# Designing an antibody Fv against a FLYWCH-type domain

A protein surface rich in lysine and arginine poses a chemical problem. Their charged tips can form salt bridges, but pairing them means stripping away water, while their long hydrocarbon stems offer surfaces for packing. A binder has to balance charge, shape and hydrogen bonding.

The target here is a FLYWCH-type domain-containing protein from butterflies (Papilionoidea), possibly a single domain of it. All structures and binding outcomes are computational estimates, and none has been measured.

Target sequence: MNDDGEANFIPTRKGSMLLVHNGYAFRLKNKLAYGKKQWYCTSRMKTGCHVDVTTVIHRHQNIVNRVRNTHNHPPPGFYRRTDGSFKIV

Starting Fv: VH: QVQLLESGGKLVKPGGSLRLSCAASGFTFSKIQMIWIRQAPGKGLEWISYINDDSTYIIYADSLMGRFTISRDNAKNSLYLQMNSLRTEDTAVYYCARDVDGYDESLYDYIFFDHWGQGTLVTVSS VL: DIVMTQSPLSLPVTPGEPASISCRSSQSLLDSDGVSELEWYLQKPGQSPQLLIYLASNRASGVPDRFSGSGSGTDFTLKISRVEAEDAGVYYCMQSYEYPFTFGGGTKVEIK

Numbering runs sequentially along each chain. Binder residues carry a VH or VL label, and unlabelled residues belong to the target. Each mutant is compared with the parent sequence, meaning the best design so far.

At the start, CDR-H2, CDR-H3 and CDR-L3 surround the target's Arg13–Lys14 loop and neighbouring Gly15. CDR-H3 also reaches Arg27, Met45, Arg81, Lys87 and Ile88, while CDR-L1 meets Arg13, Tyr79 and Lys87.

## VH Gly102→Leu and VH Glu105→Arg

The modelled interaction gets much weaker. In the parent's CDR-H3, VH Gly102 has no steady target contact and VH Glu105 rests against Met45. The mutant cannot be placed reliably. Leucine may restrict the loop, and arginine brings positive charge toward a basic surface.

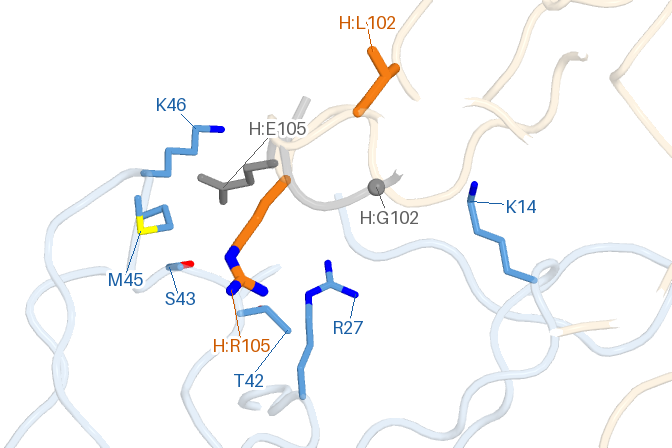
VH Gly102→Leu and Glu105→Arg near Arg27 and Met45, with old side chains gray, new ones orange and target residues blue. Throughout, dashed lines are the polar contacts of just the one model drawn; the text follows the consensus of the predictions, so the two can differ.

## VH Tyr57→Pro, VH Tyr110→Leu and VL Asp31→Ser

This combination is predicted to be strongly deleterious. VH Tyr57 in CDR-H2 covers Lys14 and Gly15, while Lys87 hydrogen-bonds to VH Tyr110 and pairs with VL Asp31 in CDR-L1. No dependable pose emerges, so the cause could be lost packing, lost polar partners or proline's rigidity.

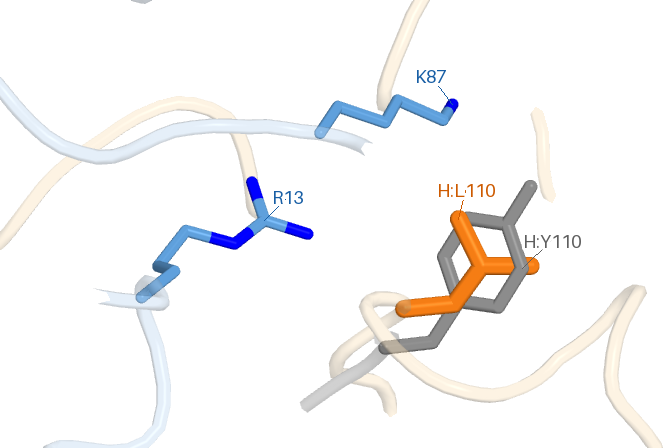
VH Tyr110→Leu with Arg13 and Lys87.

## VH Tyr57→Asp, VH Tyr108→Leu and VL Ser32→Ala

Affinity is expected to fall sharply. Besides the ring over Lys14, the mutations remove VH Tyr108, which lies against Arg27 and hydrogen-bonds to the Ile88 backbone, and trim VL Ser32 beside Tyr79. The pose is uncertain, but losing aromatic surface is a plausible cost.

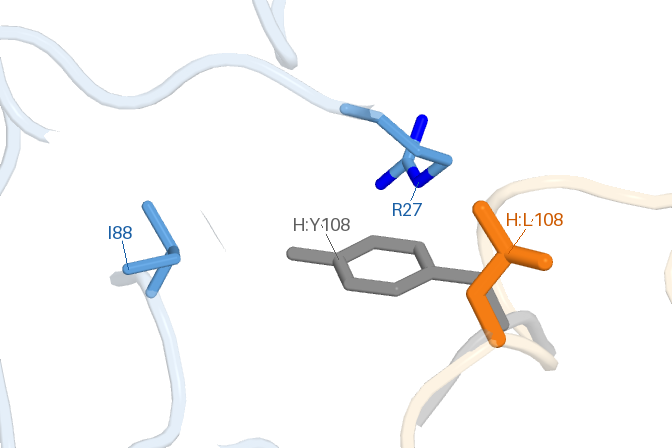
VH Tyr108→Leu with Arg27 and Ile88, overlaid on the parent's pose.

## VH Ile111→Lys and VL Asp31→Asn

A large drop in affinity is predicted, with no trustworthy pose. VH Ile111 normally nestles against Arg13 and Lys14, where a lysine could be repelled. Asparagine meanwhile removes the charge that pairs VL position 31 with Lys87.

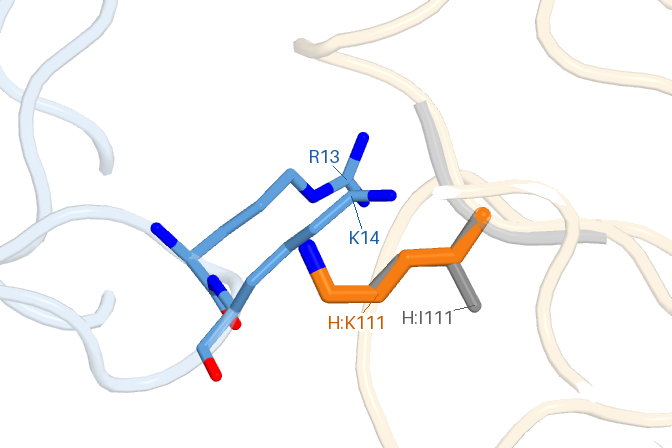
VH Ile111→Lys with Arg13 and Lys14, overlaid on the parent's pose.

## VH Asp99→Pro, VH Ile111→Val and VL Asp31→Leu

These mutations are expected to reduce affinity greatly. They delete the salt bridges from VH Asp99 to Lys14 and from VL Asp31 to Lys87, and shorten the side chain against Arg13 and Lys14. Without a settled pose, their effects cannot be separated.

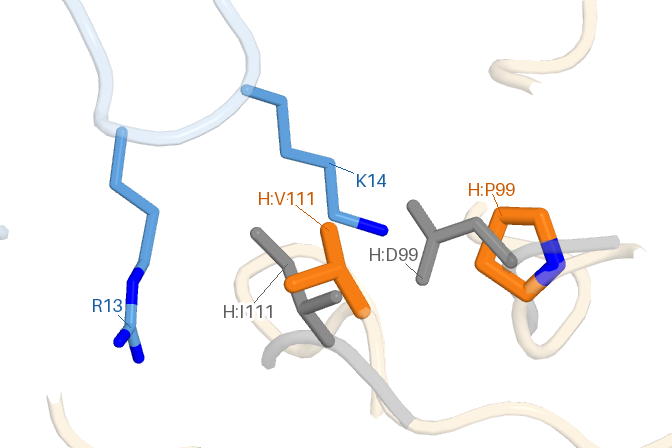
VH Asp99→Pro and Ile111→Val with Arg13 and Lys14, overlaid on the parent's pose.

## VH Tyr57→Asp, VL Asp33→Trp and VL Tyr99→Asn

The modelled interaction becomes far weaker, and its geometry is unresolved. In the parent, VL Asp33 pairs with Lys87, and VL Tyr99 in CDR-L3 hydrogen-bonds to the Arg13 backbone. Bulky tryptophan cannot replace that charge, and aspartate probably covers Lys14 and Gly15 less well than a ring.

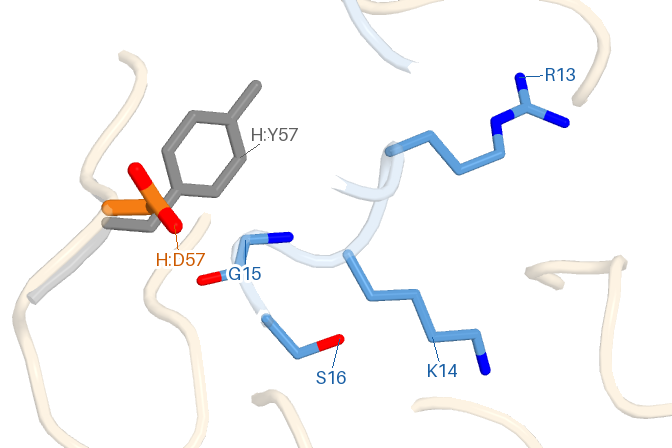
VH Tyr57→Asp with Lys14 and Gly15, overlaid on the parent's pose.

## VH Tyr108→Gly and VH Asp109→Ser

Shrinking these neighbours is predicted to be highly deleterious. VH Tyr108 spans Arg27 and Ile88, and VH Asp109 forms salt bridges with Arg81 and Lys87. The mutant finds no reliable placement, perhaps because CDR-H3 gives up bulk and charge while becoming more flexible.

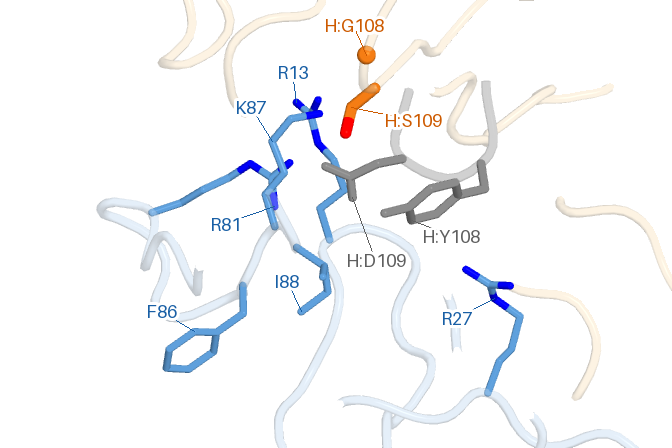
VH Tyr108→Gly and Asp109→Ser with Arg27, Arg81, Lys87 and Ile88, overlaid on the parent's pose.

## VL Asp31→Asn and VL Tyr99→Phe

This pair is predicted to be neutral, and the parent is retained. VL Asn31 only grazes Lys87, and VL Phe99 lacks the hydroxyl that reached Arg13, while VH Tyr50 gains a hydrogen bond to the Lys14 backbone. The lost contacts seem dispensable here. Tolerance of asparagine also points to VH Ile111→Lys as the likelier problem in the earlier pairing.

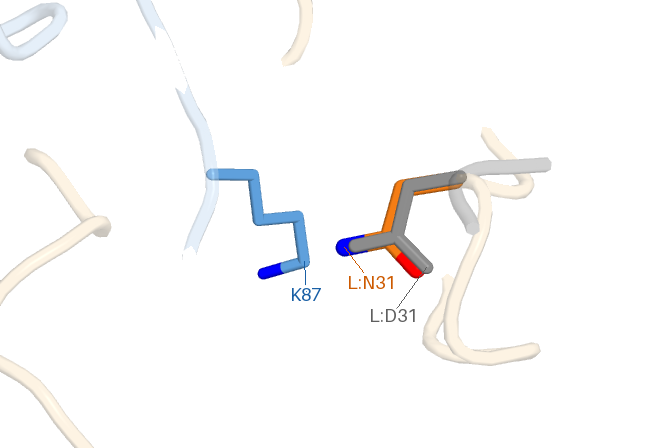
VL Asp31→Asn with Lys87.

## VH Glu105→Phe, VH Asp109→Gln and VH Tyr110→Met

The modelled interaction gets stronger, and this mutant becomes the parent sequence. Where glutamate touched Met45, VH Phe105 packs against Leu18, Thr42 and Ile88, a largely nonpolar patch suited to a ring. VH Gln109 gives up the salt bridges to Arg81 and Lys87, but lies along Lys87 and Ile88 and hydrogen-bonds to the Ile88 backbone. VH Met110 keeps the backbone bond to Lys14 and loses the hydrogen bond to Lys87.

Nearby, VH Gly102 gains a backbone bond to Arg27, and VH Tyr108 forms bonds to Lys14 and Ser16. Better loop fit may outweigh the lost charge pairing, although no single mutation can take the credit.

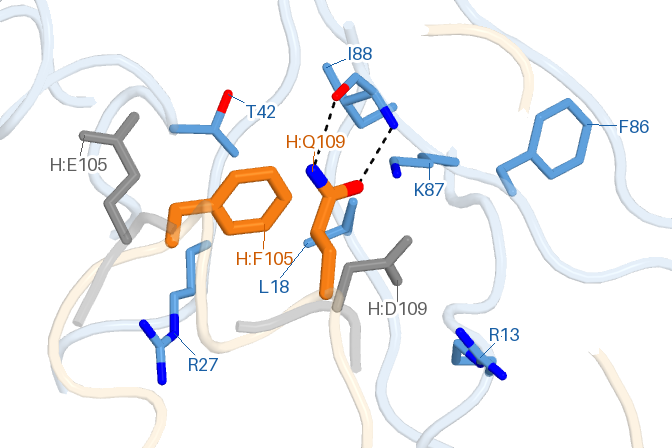
VH Glu105→Phe and Asp109→Gln with Leu18, Thr42, Lys87 and Ile88.

## VH Tyr57→Phe and VH Gln109→Asp

Predicted affinity drops steeply. VH Phe57 still covers Lys14 and Gly15, and VH Asp109 forms salt bridges with Arg13, Arg81 and Lys87. However, position 109 leaves Ile88, and VH Tyr108 trades its contacts with Lys14, Ser16 and Arg27 for a bond to the Ile88 backbone. The added charge pairs apparently do not compensate for this rearrangement.

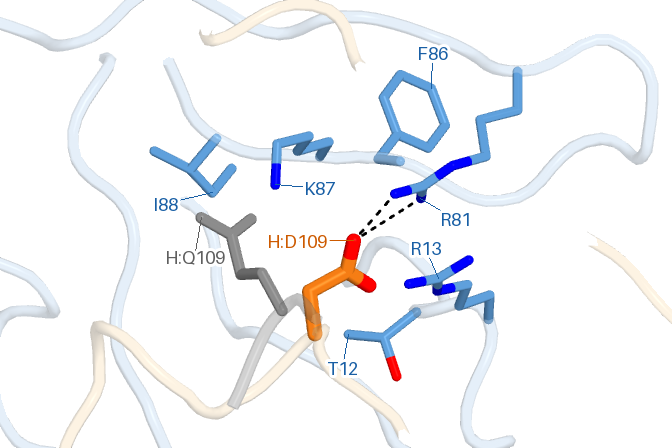
VH Gln109→Asp with Arg13, Arg81, Lys87 and Ile88.

## VH Gln109→Asp and VL Glu98→Asp

The result is a much weaker modelled interaction with no convincing pose. VH Gln109's fit against Ile88 is at stake again, and shortening VL Glu98 in CDR-L3 may put its hydrogen-bond partner, Thr82, out of reach.

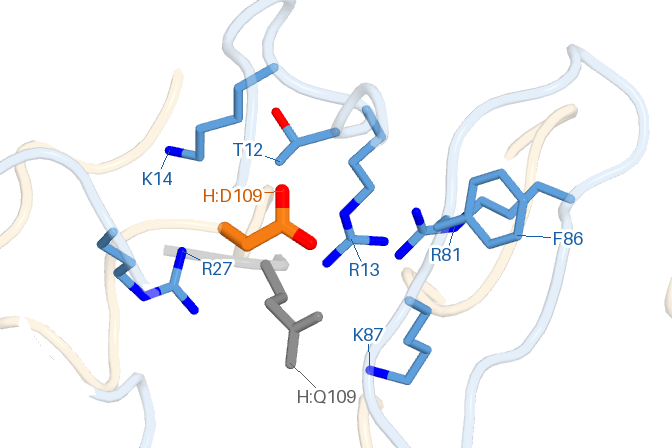
VH Gln109→Asp with Arg13, Arg81 and Lys87.

## VH Tyr57→Thr, VH Gln109→Asp and VH Met110→Tyr

This mutant is expected to reduce affinity substantially. The restored VH Asp109 and VH Tyr110 regain their polar contacts with Lys87, but VH Thr57 touches Gly15 without reaching Lys14. VH Tyr108 loses its bonds to Lys14 and Ser16, and VL Glu37 its salt bridge to Arg81. The recurring losses with aspartate suggest that glutamine suits this loop better, though the reversal never occurs alone.

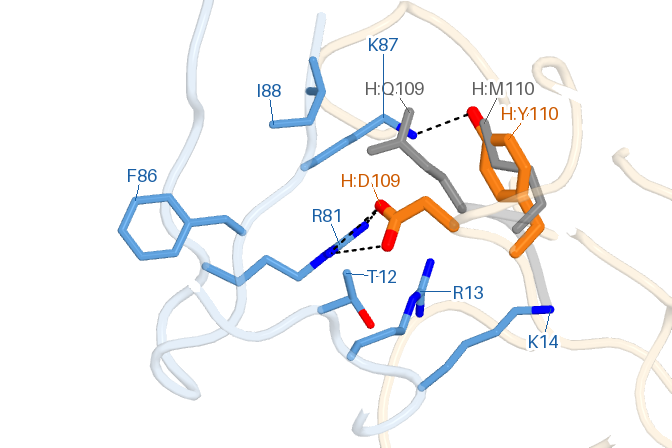
VH Gln109→Asp and Met110→Tyr with Lys14, Arg81, Lys87 and Ile88.

## VH Tyr103→Asp and VL Asp31→Ile

These mutations are predicted to be beneficial, and both pass into the new parent sequence. VH Tyr103 only brushed Arg27 and Met45, whereas the aspartate settles against Met45. VL Ile31 exchanges a salt bridge for packing against Tyr79 and Lys87, whose ring and stem suit a branched hydrocarbon.

VL Tyr97 gains hydrogen bonds to Tyr79 and Arg81, while VL Ser32 leaves Tyr79 and VH Tyr108 releases Ser16. A closer VL fit may explain the gain, but either mutation could contribute.

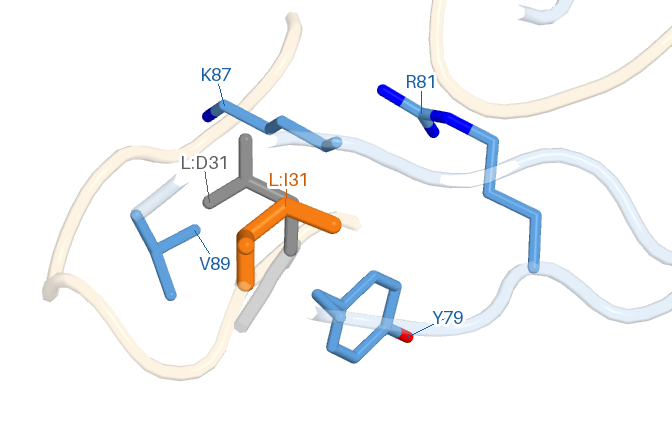
VL Asp31→Ile with Tyr79 and Lys87.

## VH Ser106→Met and VL Phe101→Tyr

Here the modelled interaction weakens greatly. VH Ser106 only skims Lys46, and methionine finds no steady partner. VL position 101 remains at the fringe of Arg13. These marginal contacts explain little, but packing is lost elsewhere: VH Asp104 from Met45, VH Phe105 from Arg27 and VH Met110 from Lys87. A shift in CDR-H3 may be responsible.

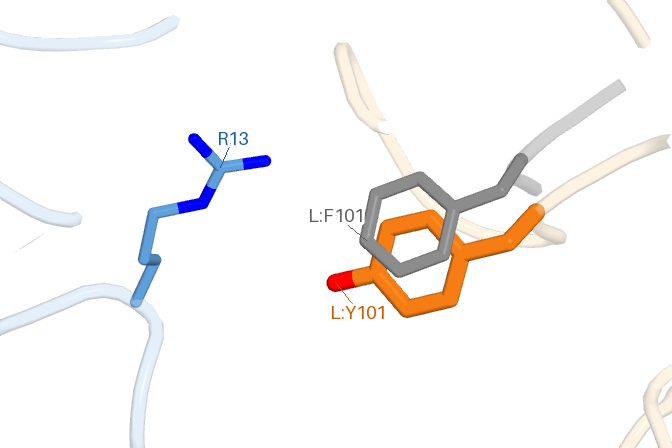
VL Phe101→Tyr with Arg13.

## VH Asp104→Thr, VH Tyr108→His and VL Tyr97→Arg

The prediction is strongly deleterious. VH Thr104 largely withdraws from Met45, although VH His108 keeps the Lys14 and Arg27 contacts and adds a hydrogen bond to Arg27. VL Arg97 retains the backbone bond to Arg13 but loses the bonds to Tyr79 and Arg81. Its positive charge sits close to Arg81, making repulsion a likely contributor.

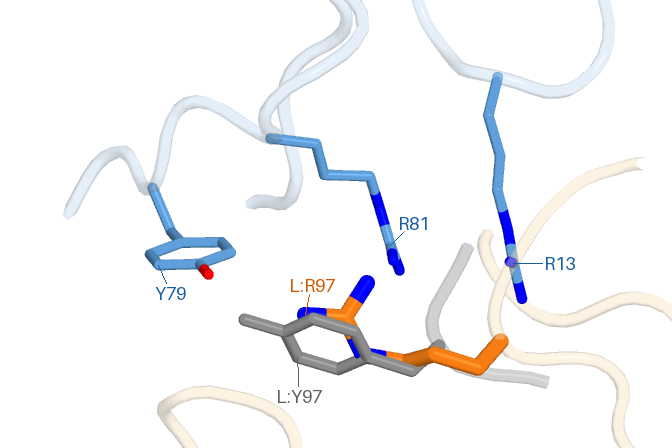
VL Tyr97→Arg with Arg13, Tyr79 and Arg81.

## VL Glu37→Gln and VL Ser96→Ala

Affinity is expected to be far lower, and the mutant has no well-defined pose. VL Glu37 in CDR-L1 pairs with Arg13, Arg81 and Lys87, and glutamine cannot offset that clustered charge. VL Ser96 binds Arg13 through its backbone, which alanine retains, so neutralising the glutamate is the more plausible cause.

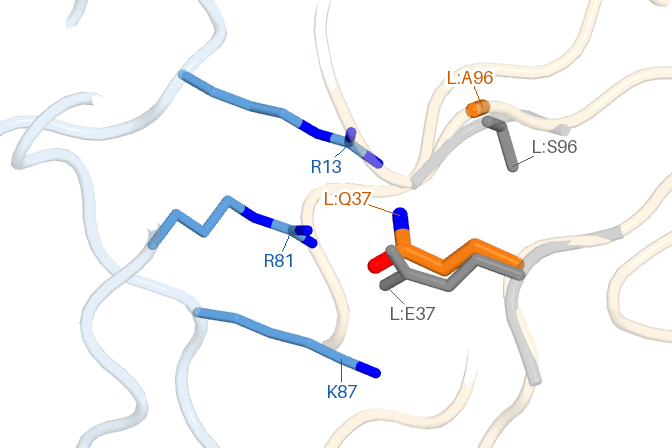
VL Glu37→Gln and Ser96→Ala with Arg13, Arg81 and Lys87, overlaid on the parent's pose.

## VH Tyr57→Ile, VH Ser106→Ile and VL Val35→Ala

Modelled binding weakens severely, leaving the pose uncertain. VH Ser106 and VL Val35 have only glancing contacts, with Lys46 and Lys87 respectively. Removing the flat ring over Lys14 and Gly15 may matter, as may adding bulk to CDR-H3.

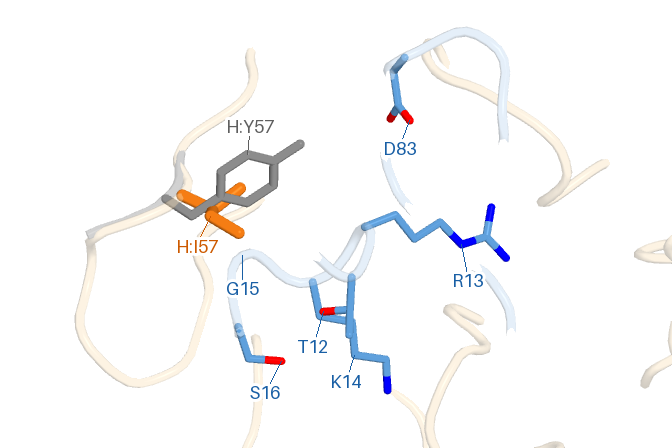
VH Tyr57→Ile with Lys14 and Gly15, overlaid on the parent's pose.

## VH Tyr57→Thr, VH Gly102→Asp and VL Ile31→Asp

This set is predicted to reduce affinity by a wide margin. VH Asp102 keeps the backbone bond to Arg27 and pairs with Lys14, and VL Asp31 regains its salt bridge to Lys87. Yet VH Thr57 misses Lys14, VL positions 31 and 97 lose Tyr79, and VH Asp104 and VH Met110 lose their packing. New salt bridges again seem insufficient to repay a poorer fit.

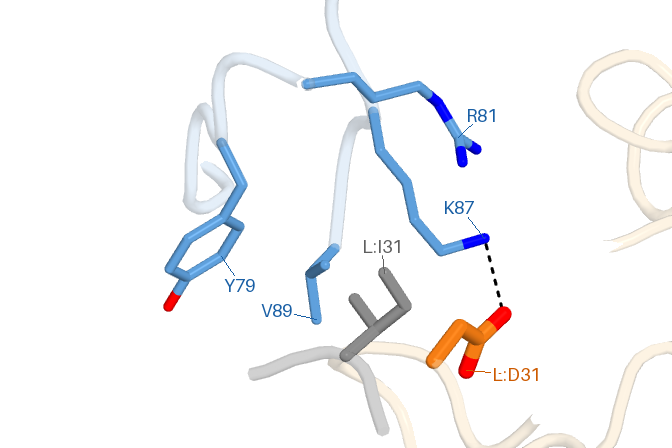
VL Ile31→Asp with Tyr79 and Lys87.

## The best design

The best design carries VH Tyr103→Asp, Glu105→Phe, Asp109→Gln and Tyr110→Met, together with VL Asp31→Ile. Its modelled interaction is much stronger than that of the starting Fv, although the predicted interface is only moderately confident.

Final Fv: VH: QVQLLESGGKLVKPGGSLRLSCAASGFTFSKIQMIWIRQAPGKGLEWISYINDDSTYIIYADSLMGRFTISRDNAKNSLYLQMNSLRTEDTAVYYCARDVDGDDFSLYQMIFFDHWGQGTLVTVSS VL: DIVMTQSPLSLPVTPGEPASISCRSSQSLLISDGVSELEWYLQKPGQSPQLLIYLASNRASGVPDRFSGSGSGTDFTLKISRVEAEDAGVYYCMQSYEYPFTFGGGTKVEIK

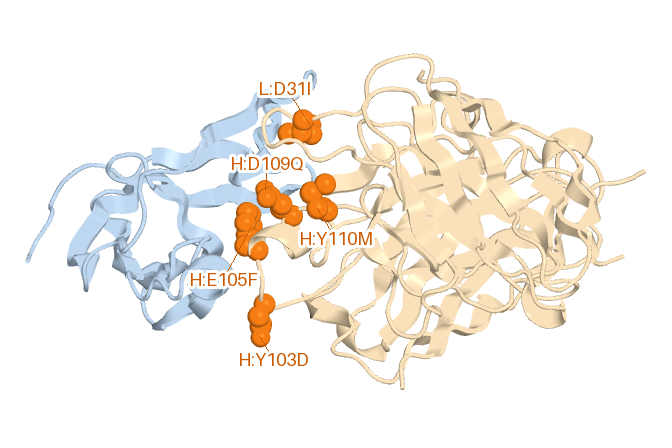
The final complex, with the target pale blue, the binder pale orange and side chains that differ from the start as orange spheres.

## What this target wants from a binder

The predictions favor a close fit around the Arg13–Lys14 loop, with backbone hydrogen bonds from VH Tyr108, VH Met110, VL Ser96 and VL Tyr97, and packing from VH Tyr57 and VH Ile111. They favor keeping selected acids: VH Asp99 at Lys14, VL Asp33 at Lys87, and VL Glu37 among Arg13, Arg81 and Lys87.

Elsewhere, the preferred designs use uncharged side chains: an aromatic ring at VH 105 against Leu18, Thr42 and Ile88, glutamine at VH 109 for the Ile88 backbone, and a branched hydrocarbon at VL 31 against Tyr79 and Lys87. VH Asp103 and VH Asp104 rest on Met45.

The models disfavor adding positive charge near the basic residues, replacing VH Tyr57, enlarging VH Gly102 or VH Ser106, and gaining salt bridges at the expense of packing. Because every mutant combines mutations, these preferences for individual positions remain inferences.